Substitutions in a minibinder designed against a bacterial DUF4286 protein

The target was a bacterial DUF4286 domain-containing protein, possibly a single domain of it. The binding site combined a helical stretch, a short loop and neighbouring strands. All structures and binding effects described here were computed, and none was measured.

Target sequence: MNLSPVYYEVNIEVQKDIYEEYMAWLQAHIQKMLAIPGFEKADLSEKNARGKYQLVVLYQLASKDYLDQYFENHAPLMRQEAFTRFGEKVKIERRILEA

Starting sequence of the 86-residue binder: SLNLSDEEAFEFLLRMAKYGFYGPLIEVLAIVYRFYKKGLFDLLKEYFAHFNEDQKYEFLSEFKGFLKNNGVKNWEEIIEKIKELM

The predicted pose of the binder on its target:
Amino acid sequence: MNLSPVYYEVNIEVQKDIYEEYMAWLQAHIQKMLAIPGFEKADLSEKNARGKYQLVVLYQLASKDYLDQYFENHAPLMRQEAFTRFGEKVKIERRILEA
Amino acid sequence: SLNLSDEEAFEFLLRMAKYGFYGPLIEVLAIVYRFYKKGLFDLLKEYFAHFNEDQKYEFLSEFKGFLKNNGVKNWEEIIEKIKELM
């Protein structure tokens, strides 16, 4: 049985006044994500342009089943923390990319 | 929260969709379940119209987890109804 990796892409637009605080929080948050079963790698990219503060986090997971377990068992609580701290000062869009 | 009117709760859902928190907070999941139980399906359909296909998939997995964690025995039936509204 061969597992195919899956990628979970998180696109984040962040208001300027909280960008440095958000970046520090995000780096710690990514380490928490990497401790979740099936998360193998994360790549953080800054895509800032035209006065927009944009970040892309690309997570690699071992399989789609691990991503499903993340959604079902972890995601709502992980997102509650982000919302509590930053609220509507961030805008998030997500993609699932299969090989 | 349970203290919001249906109109206030729907406005909260739309705000969360605008800012990308529709893949979702626990409060969002609770409101969606509340709207399901009340038969407010046109409002749910309007809410889900903001989702791309990946976000629909993600929401269904998260909502399944929420229903199961709250002891909702007919969660499969509810998930199938939510899929129809997407």
């Amino acid at each position: 049985m061969n597992l195919s990796p899956v990628y979970y892409e998180v696109n984040i637009e962040v208001q300027k006044d909280i960008y440095e605080e958000y970046m520090a929080w995000l780096q710690a948050h990514i380490q928490k994500m990497l401790a979740i079963p099936g998360f193998e790698k994360a790549d953080l990219s800054e895509k800032n342009a035209r006065g927009k503060y944009q970040l892309v986090v690309l997570y690699q997971l071992a399989s789609k089943d691990y991503l499903d377990q993340y959604f079902e068992n972890h995601a709502p609580l992980m997102r509650q923390e982000a919302f509590t701290r930053f609220g509507e000062k961030v805008k998030i869009e997500r993609r699932i990319l299969e090989a | 929260s349970l203290n919001l009117s249906d109109e206030e709760a729907f406005e909260f859902l739309l705000r969360m969709a605008k800012y990308g928190f529709y893949g979702p907070l626990i409060e969002v999941l609770a409101i969606v379940y509340r709207f399901y139980k009340k038969g407010l399906f046109d409002l749910l359909k309007e809410y889900f119209a903001h989702f791309n296909e990946d976000q629909k998939y993600e929401f269904l997995s998260e909502f399944k987890g929420f229903l199961k964690n709250n002891g909702v025995k007919n969660w499969e039936e509810i998930i199938e109804k939510i899929k129809e509204l997407m």

The helical part of the site presented target residues D68, F71, E72, P76, R79, Q80 and F83. Target E88 lay in the loop, and V90, I92, R94 and I96 followed along a strand. The binder met this surface with helix 1, the ensuing loop, helix 2 and helix 4. Each variant was made from the baseline, meaning the best design up to that point, and compared with it.

The substitution K45->R changed a residue in binder helix 3 that had no persistent contact with the target. Predicted recognition of the target was about equal to that of the baseline, and K45 was retained. The arginine also stayed clear of the target, which probably explained the indifference.

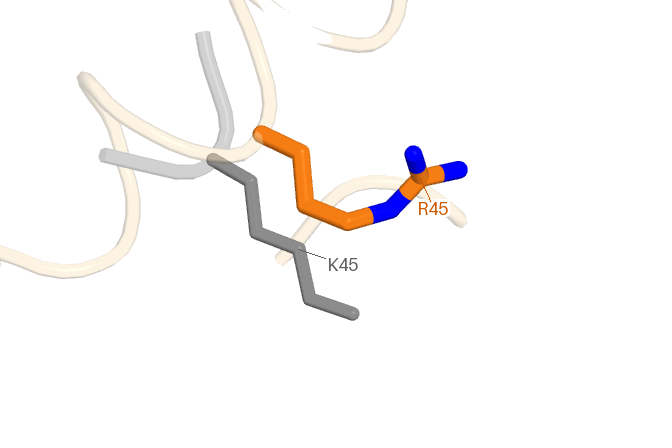
Close-up of K45->R, with the old side chain in gray and the new one in orange; target residues, blue in other close-ups, are too distant to be drawn. These views use one predicted model apiece and draw its polar contacts as dashes; the discussion ignores those that don't recur across predictions.

D54->S replaced a helix 4 aspartate that rested against target I96 and hydrogen-bonded to its backbone. According to the model, this likely had little effect on binding, and the baseline stood. Serine kept the hydrogen bond and lay against target R95 and I96, while binder M16 lost contact with target E88. The negative charge appeared unnecessary here.

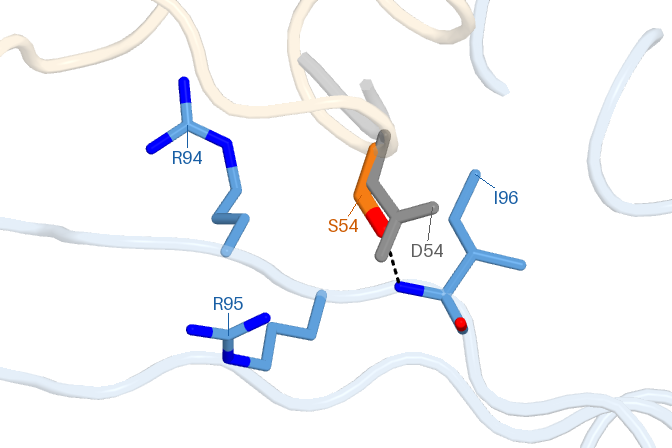
The D54->S substitution beside target R94, R95 and I96.

S61->L altered a helix 4 serine that touched target F71. Of the two designs, the variant was predicted to be the better binder, and it became the baseline. Leucine contacted target D68 as well as F71. The larger nonpolar side chain probably covered more of the aromatic ring and adjacent surface than serine could.

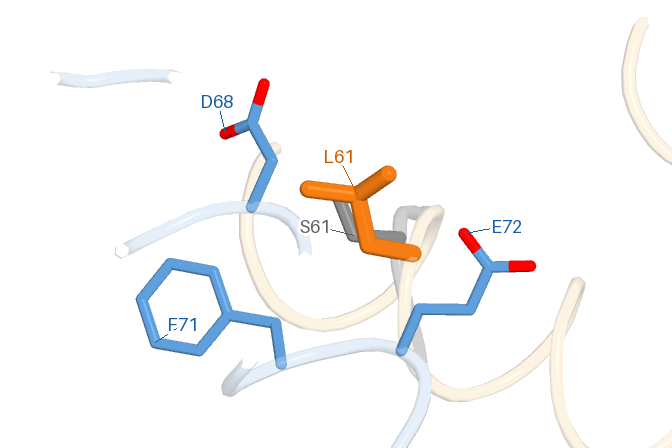
The S61->L substitution with target D68, F71 and E72.

E58->D shortened a helix 4 glutamate that formed salt bridges with target R79 and R94, hydrogen-bonded to target Y8 and lay against target F71 and R79. Modelled recognition was poorer than in the baseline, so E58 was kept. Aspartate preserved the F71 contact and the R79 salt bridge but lost the links to Y8 and R94. Because the charge was unchanged, insufficient reach was the likely cause.

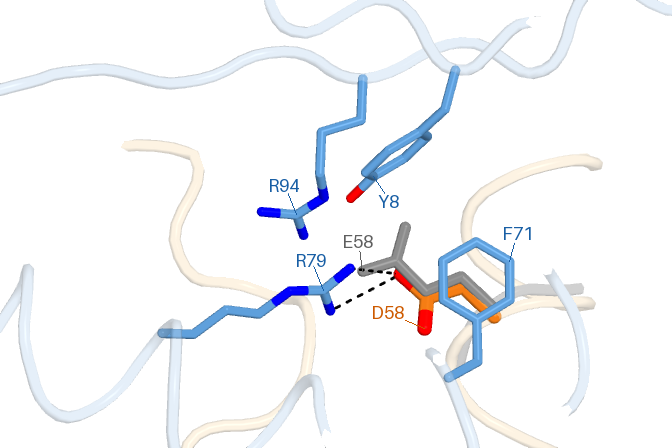
The E58->D substitution among target Y8, F71, R79 and R94.

In helix 1, R15->F replaced an arginine that lay alongside target E88 and formed a salt bridge with it. The calculations suggested essentially no effect on binding, and the substitution was not adopted. Phenylalanine still touched E88, although the salt bridge and binder M16's contact with E88 were gone. This ion pair therefore seemed to contribute little on balance.

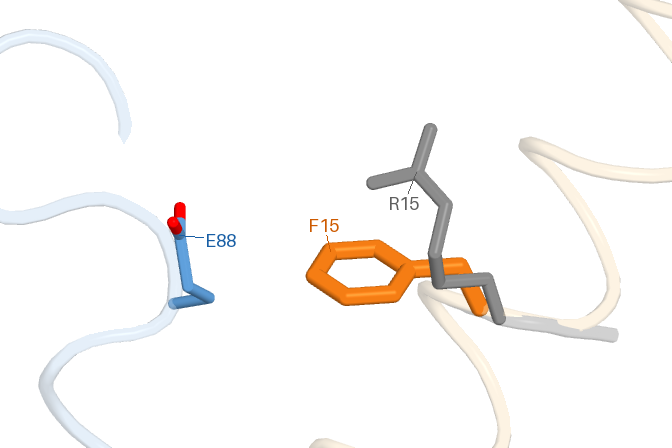
The R15->F substitution next to target E88.

L25->H changed a binder loop residue that rested on target Q80 and F83. Neither design was the clearly better binder in the prediction, and L25 remained. Histidine only grazed Q80 and no longer met F83, suggesting that the leucine's packing was dispensable.

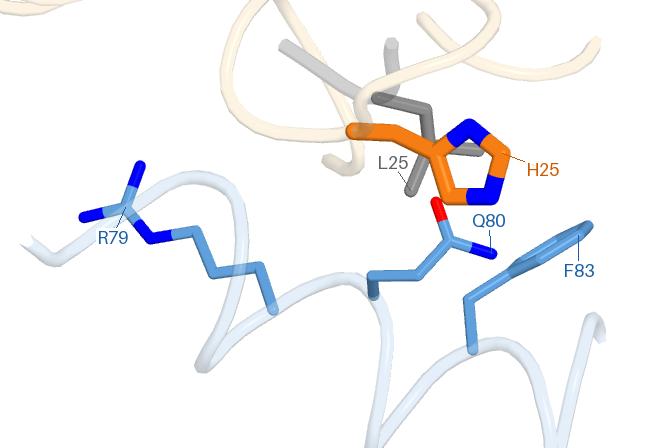
The L25->H substitution with target R79, Q80 and F83.

G20->A added a methyl group to a loop residue whose backbone hydrogen-bonded to target R94. Computed recognition roughly matched that of the baseline, which was retained. The alanine backbone bonded instead to the backbone of target I92, while binder Y19 lost its own backbone bond to I92. Binder F21 and M16 lost contact with target I92 and E88, respectively, and binder I26 gained contact with target P76. These gains and losses may have offset each other.

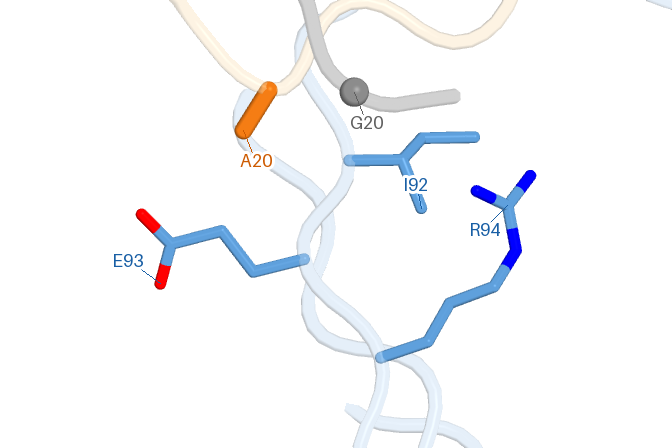
The G20->A substitution beside target I92, E93 and R94.

G20->W placed a much larger side chain on the same glycine, whose backbone partner was target R94. The model indicated that binding was likely little changed, and glycine stayed. Tryptophan merely brushed R94, and the backbone of binder Y22 gained a hydrogen bond to target R79. Binder R15 and M16 no longer nestled against target E88, and binder Y19 lost its bond to target I92. The loop apparently accommodated small and large side chains without profiting from either.

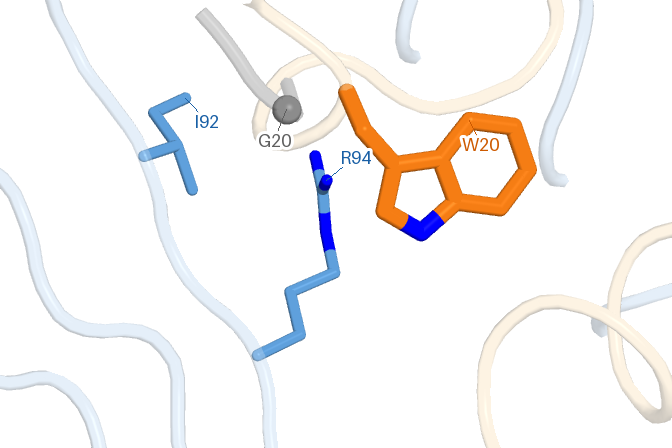
The G20->W substitution with target I92 and R94.

K68->W replaced a helix 4 lysine that formed a salt bridge with target E72. The baseline was by far the better predicted binder and was kept. The variant could not be placed reliably on the target, so its contacts could not be assessed. Loss of the charge pairing was a plausible cause, although the bulk of tryptophan might also have interfered.

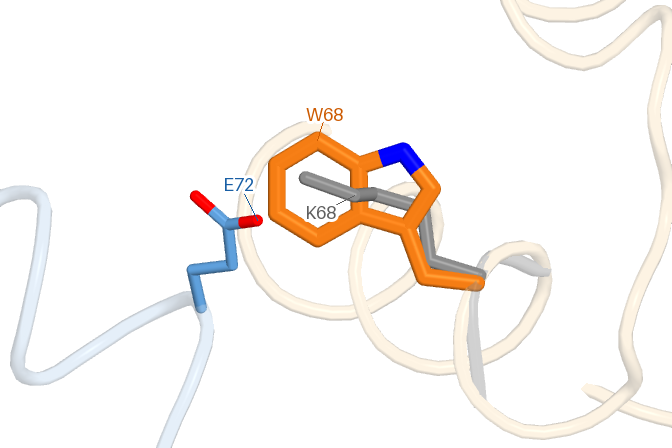
The K68->W variant laid onto the baseline's pose, with target E72.

L25->E introduced a negative charge where the loop leucine touched target Q80 and F83. Recognition was predicted to be on a par with the baseline, which remained in place. Like histidine, glutamate made only marginal contact with Q80, again implying that the interface depended little on this side chain.

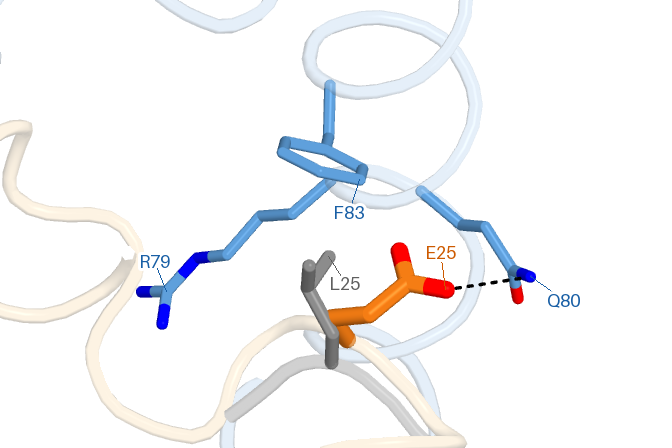
The L25->E substitution near target R79, Q80 and F83.

L61->I exchanged the helix 4 leucine lying against target D68 and F71 for its isomer. By the model's estimate, this likely diminished binding, and leucine was carried forward. Isoleucine touched target D68, F71 and also E72. Elsewhere, binder I26 gained contact with target L77, while binder R15 and M16 ceased to lie against target E88. The local contacts did not explain the decline. Isoleucine branches closer to the backbone, which may have suited the helix less well or shifted the binder's seating.

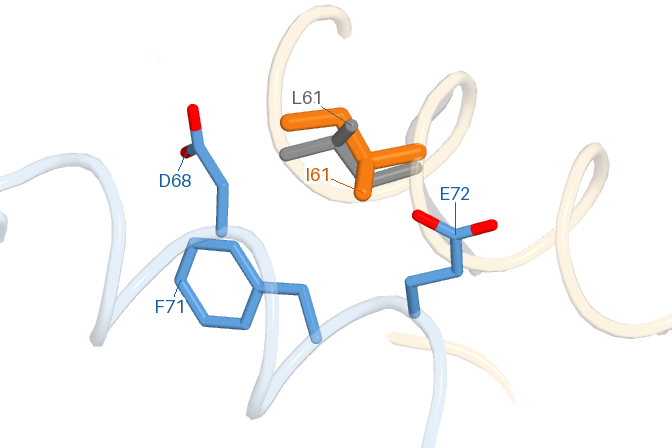
The L61->I substitution with target D68, F71 and E72.

K64->Y changed a lysine in binder helix 4 that both leaned on target E72 and formed a salt bridge with it. The prediction favored the baseline by a wide margin, and the lysine was retained. No trustworthy arrangement of the complex emerged for the variant. Together with K68->W, this suggested that target E72 needed positively charged partners, although neither variant separated the loss of charge from the addition of an aromatic ring.

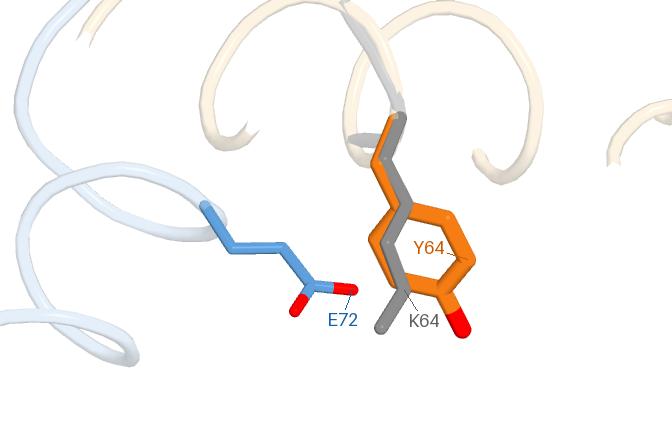
The K64->Y variant superimposed on the baseline's pose, with target E72.

D54->G removed the helix 4 side chain that touched target I96 and hydrogen-bonded to its backbone. Expected recognition was much the same as in the baseline, so D54 stayed. Glycine made no lasting target contact. Binder M16 and Y57 also lost contact with target E88 and F71, respectively, and binder Y19 lost its backbone bond to target I92. The contacts did not explain why these losses were tolerated, but the link to I96 appeared optional.

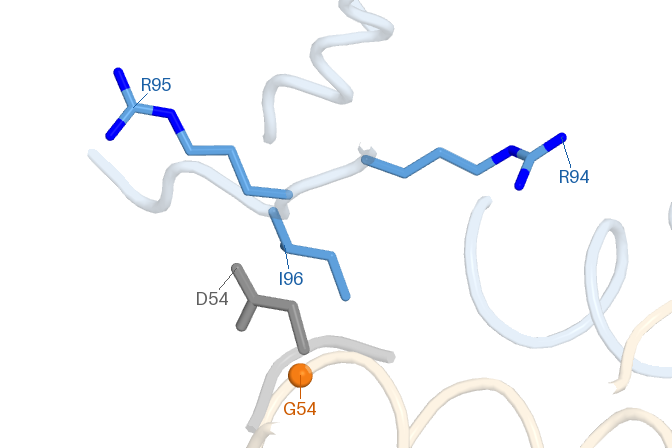
The D54->G substitution beside target R94, R95 and I96.

E62->S replaced a helix 4 glutamate that lay against target F71, A75 and P76 and formed a salt bridge with target R79. The model indicated that this likely enhanced binding, and the variant, which also carried L61, became the baseline. Serine gave up the salt bridge and hydrogen-bonded to the backbone of target F71, while binder P24 and I26 gained contact with target P76. The smaller side chain may have allowed a closer fit around P76, or avoided the cost of partly burying a charge near binder E58.

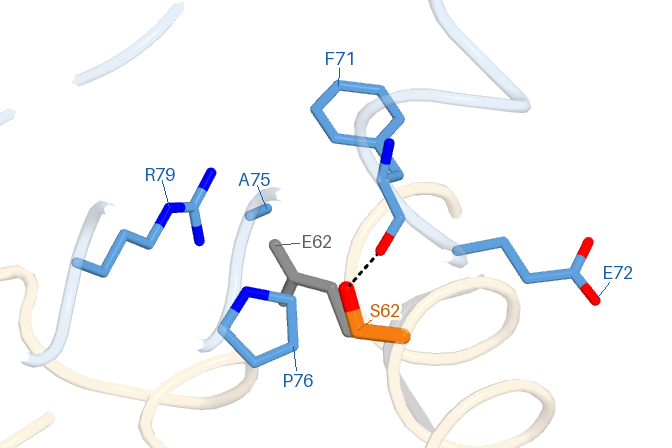
The E62->S substitution among target F71, E72, A75, P76 and R79.

L25->Y put an aromatic ring in place of the loop leucine contacting target Q80 and F83. Neither the variant nor the baseline emerged as the better modelled binder, and leucine was kept. Tyrosine maintained contact with Q80 and F83. Since histidine and glutamate had largely lost that packing without penalty, the position seemed permissive.

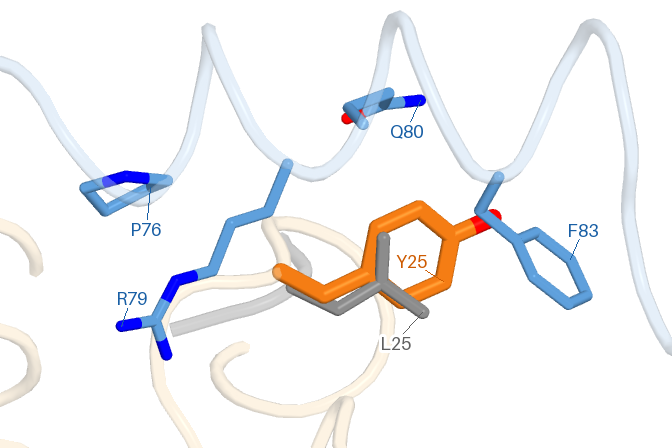
The L25->Y substitution with target P76, R79, Q80 and F83.

I26->V trimmed a helix 2 residue that rested on target P76. Predicted recognition was comparable to that of the baseline, and the substitution was not taken forward. Valine touched target P76 and L77, and its backbone hydrogen-bonded to target Q80, as did that of binder E27. Binder L25 and S62 gained contact with target R79 and P76, respectively. In exchange, binder Y19 lost its bond to target I92, and binder P24 and D54 no longer lay against target P76 and I96, respectively. The contacts seemed to have been redistributed without net benefit.

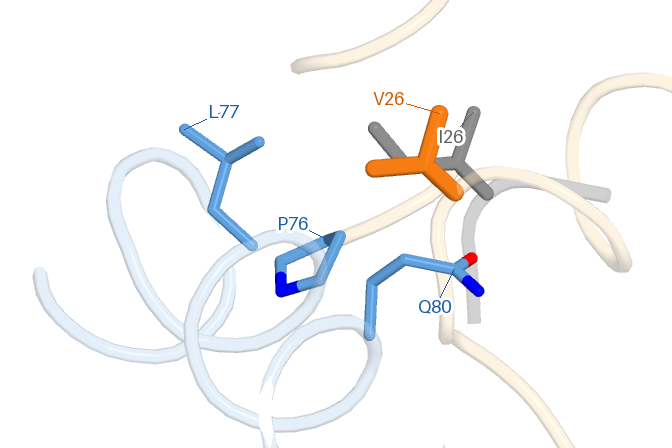
The I26->V substitution next to target P76, L77 and Q80.

The best design overall carried S61->L and E62->S. It was predicted to bind far better than the starting design, and its interface was modelled with confidence.

Final sequence: SLNLSDEEAFEFLLRMAKYGFYGPLIEVLAIVYRFYKKGLFDLLKEYFAHFNEDQKYEFLLSFKGFLKNNGVKNWEEIIEKIKELM

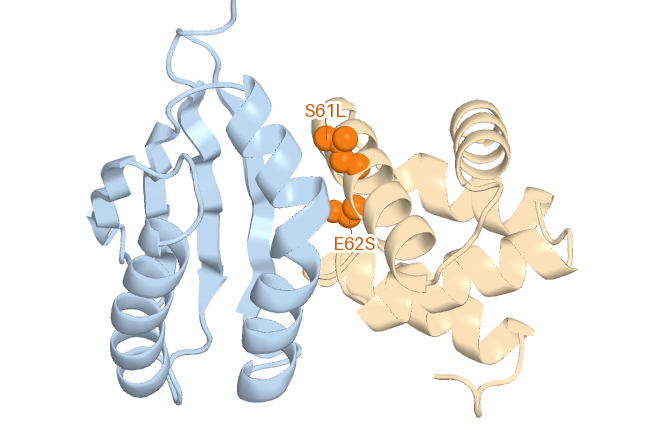
The whole final complex, with the target in pale blue, the binder in pale orange and the side chains introduced by S61->L and E62->S as orange spheres.

Taken together, the predictions favored a binder whose helix 4 closely complemented target F71, E72 and R79. The preferred binder residues were leucine at position 61, giving nonpolar cover to target F71; a small hydrogen-bonding serine at 62; a full-length glutamate at 58, paired with target R79; and lysines at 64 and 68, facing target E72. The changes to avoid were aromatic replacements for those lysines, followed by the shorter aspartate at 58 and the β-branched isoleucine at 61. Salt bridges were not uniformly valuable, since the one at binder position 15 was dispensable and position 62 fared better with a neutral residue.

In the final model, binder Y57 also lay against target K64, D68 and F71, binder M16 and F21 covered target F83, F21 extended to target V90 and I92, and binder P24, I26 and L29 gathered around target P76. Aromatic or nonpolar side chains appeared suited to these places, although only I26 among them was varied. Binder positions 15, 20, 25, 26, 45 and 54 tolerated every substitution tried, with no clear gain or loss in predicted binding.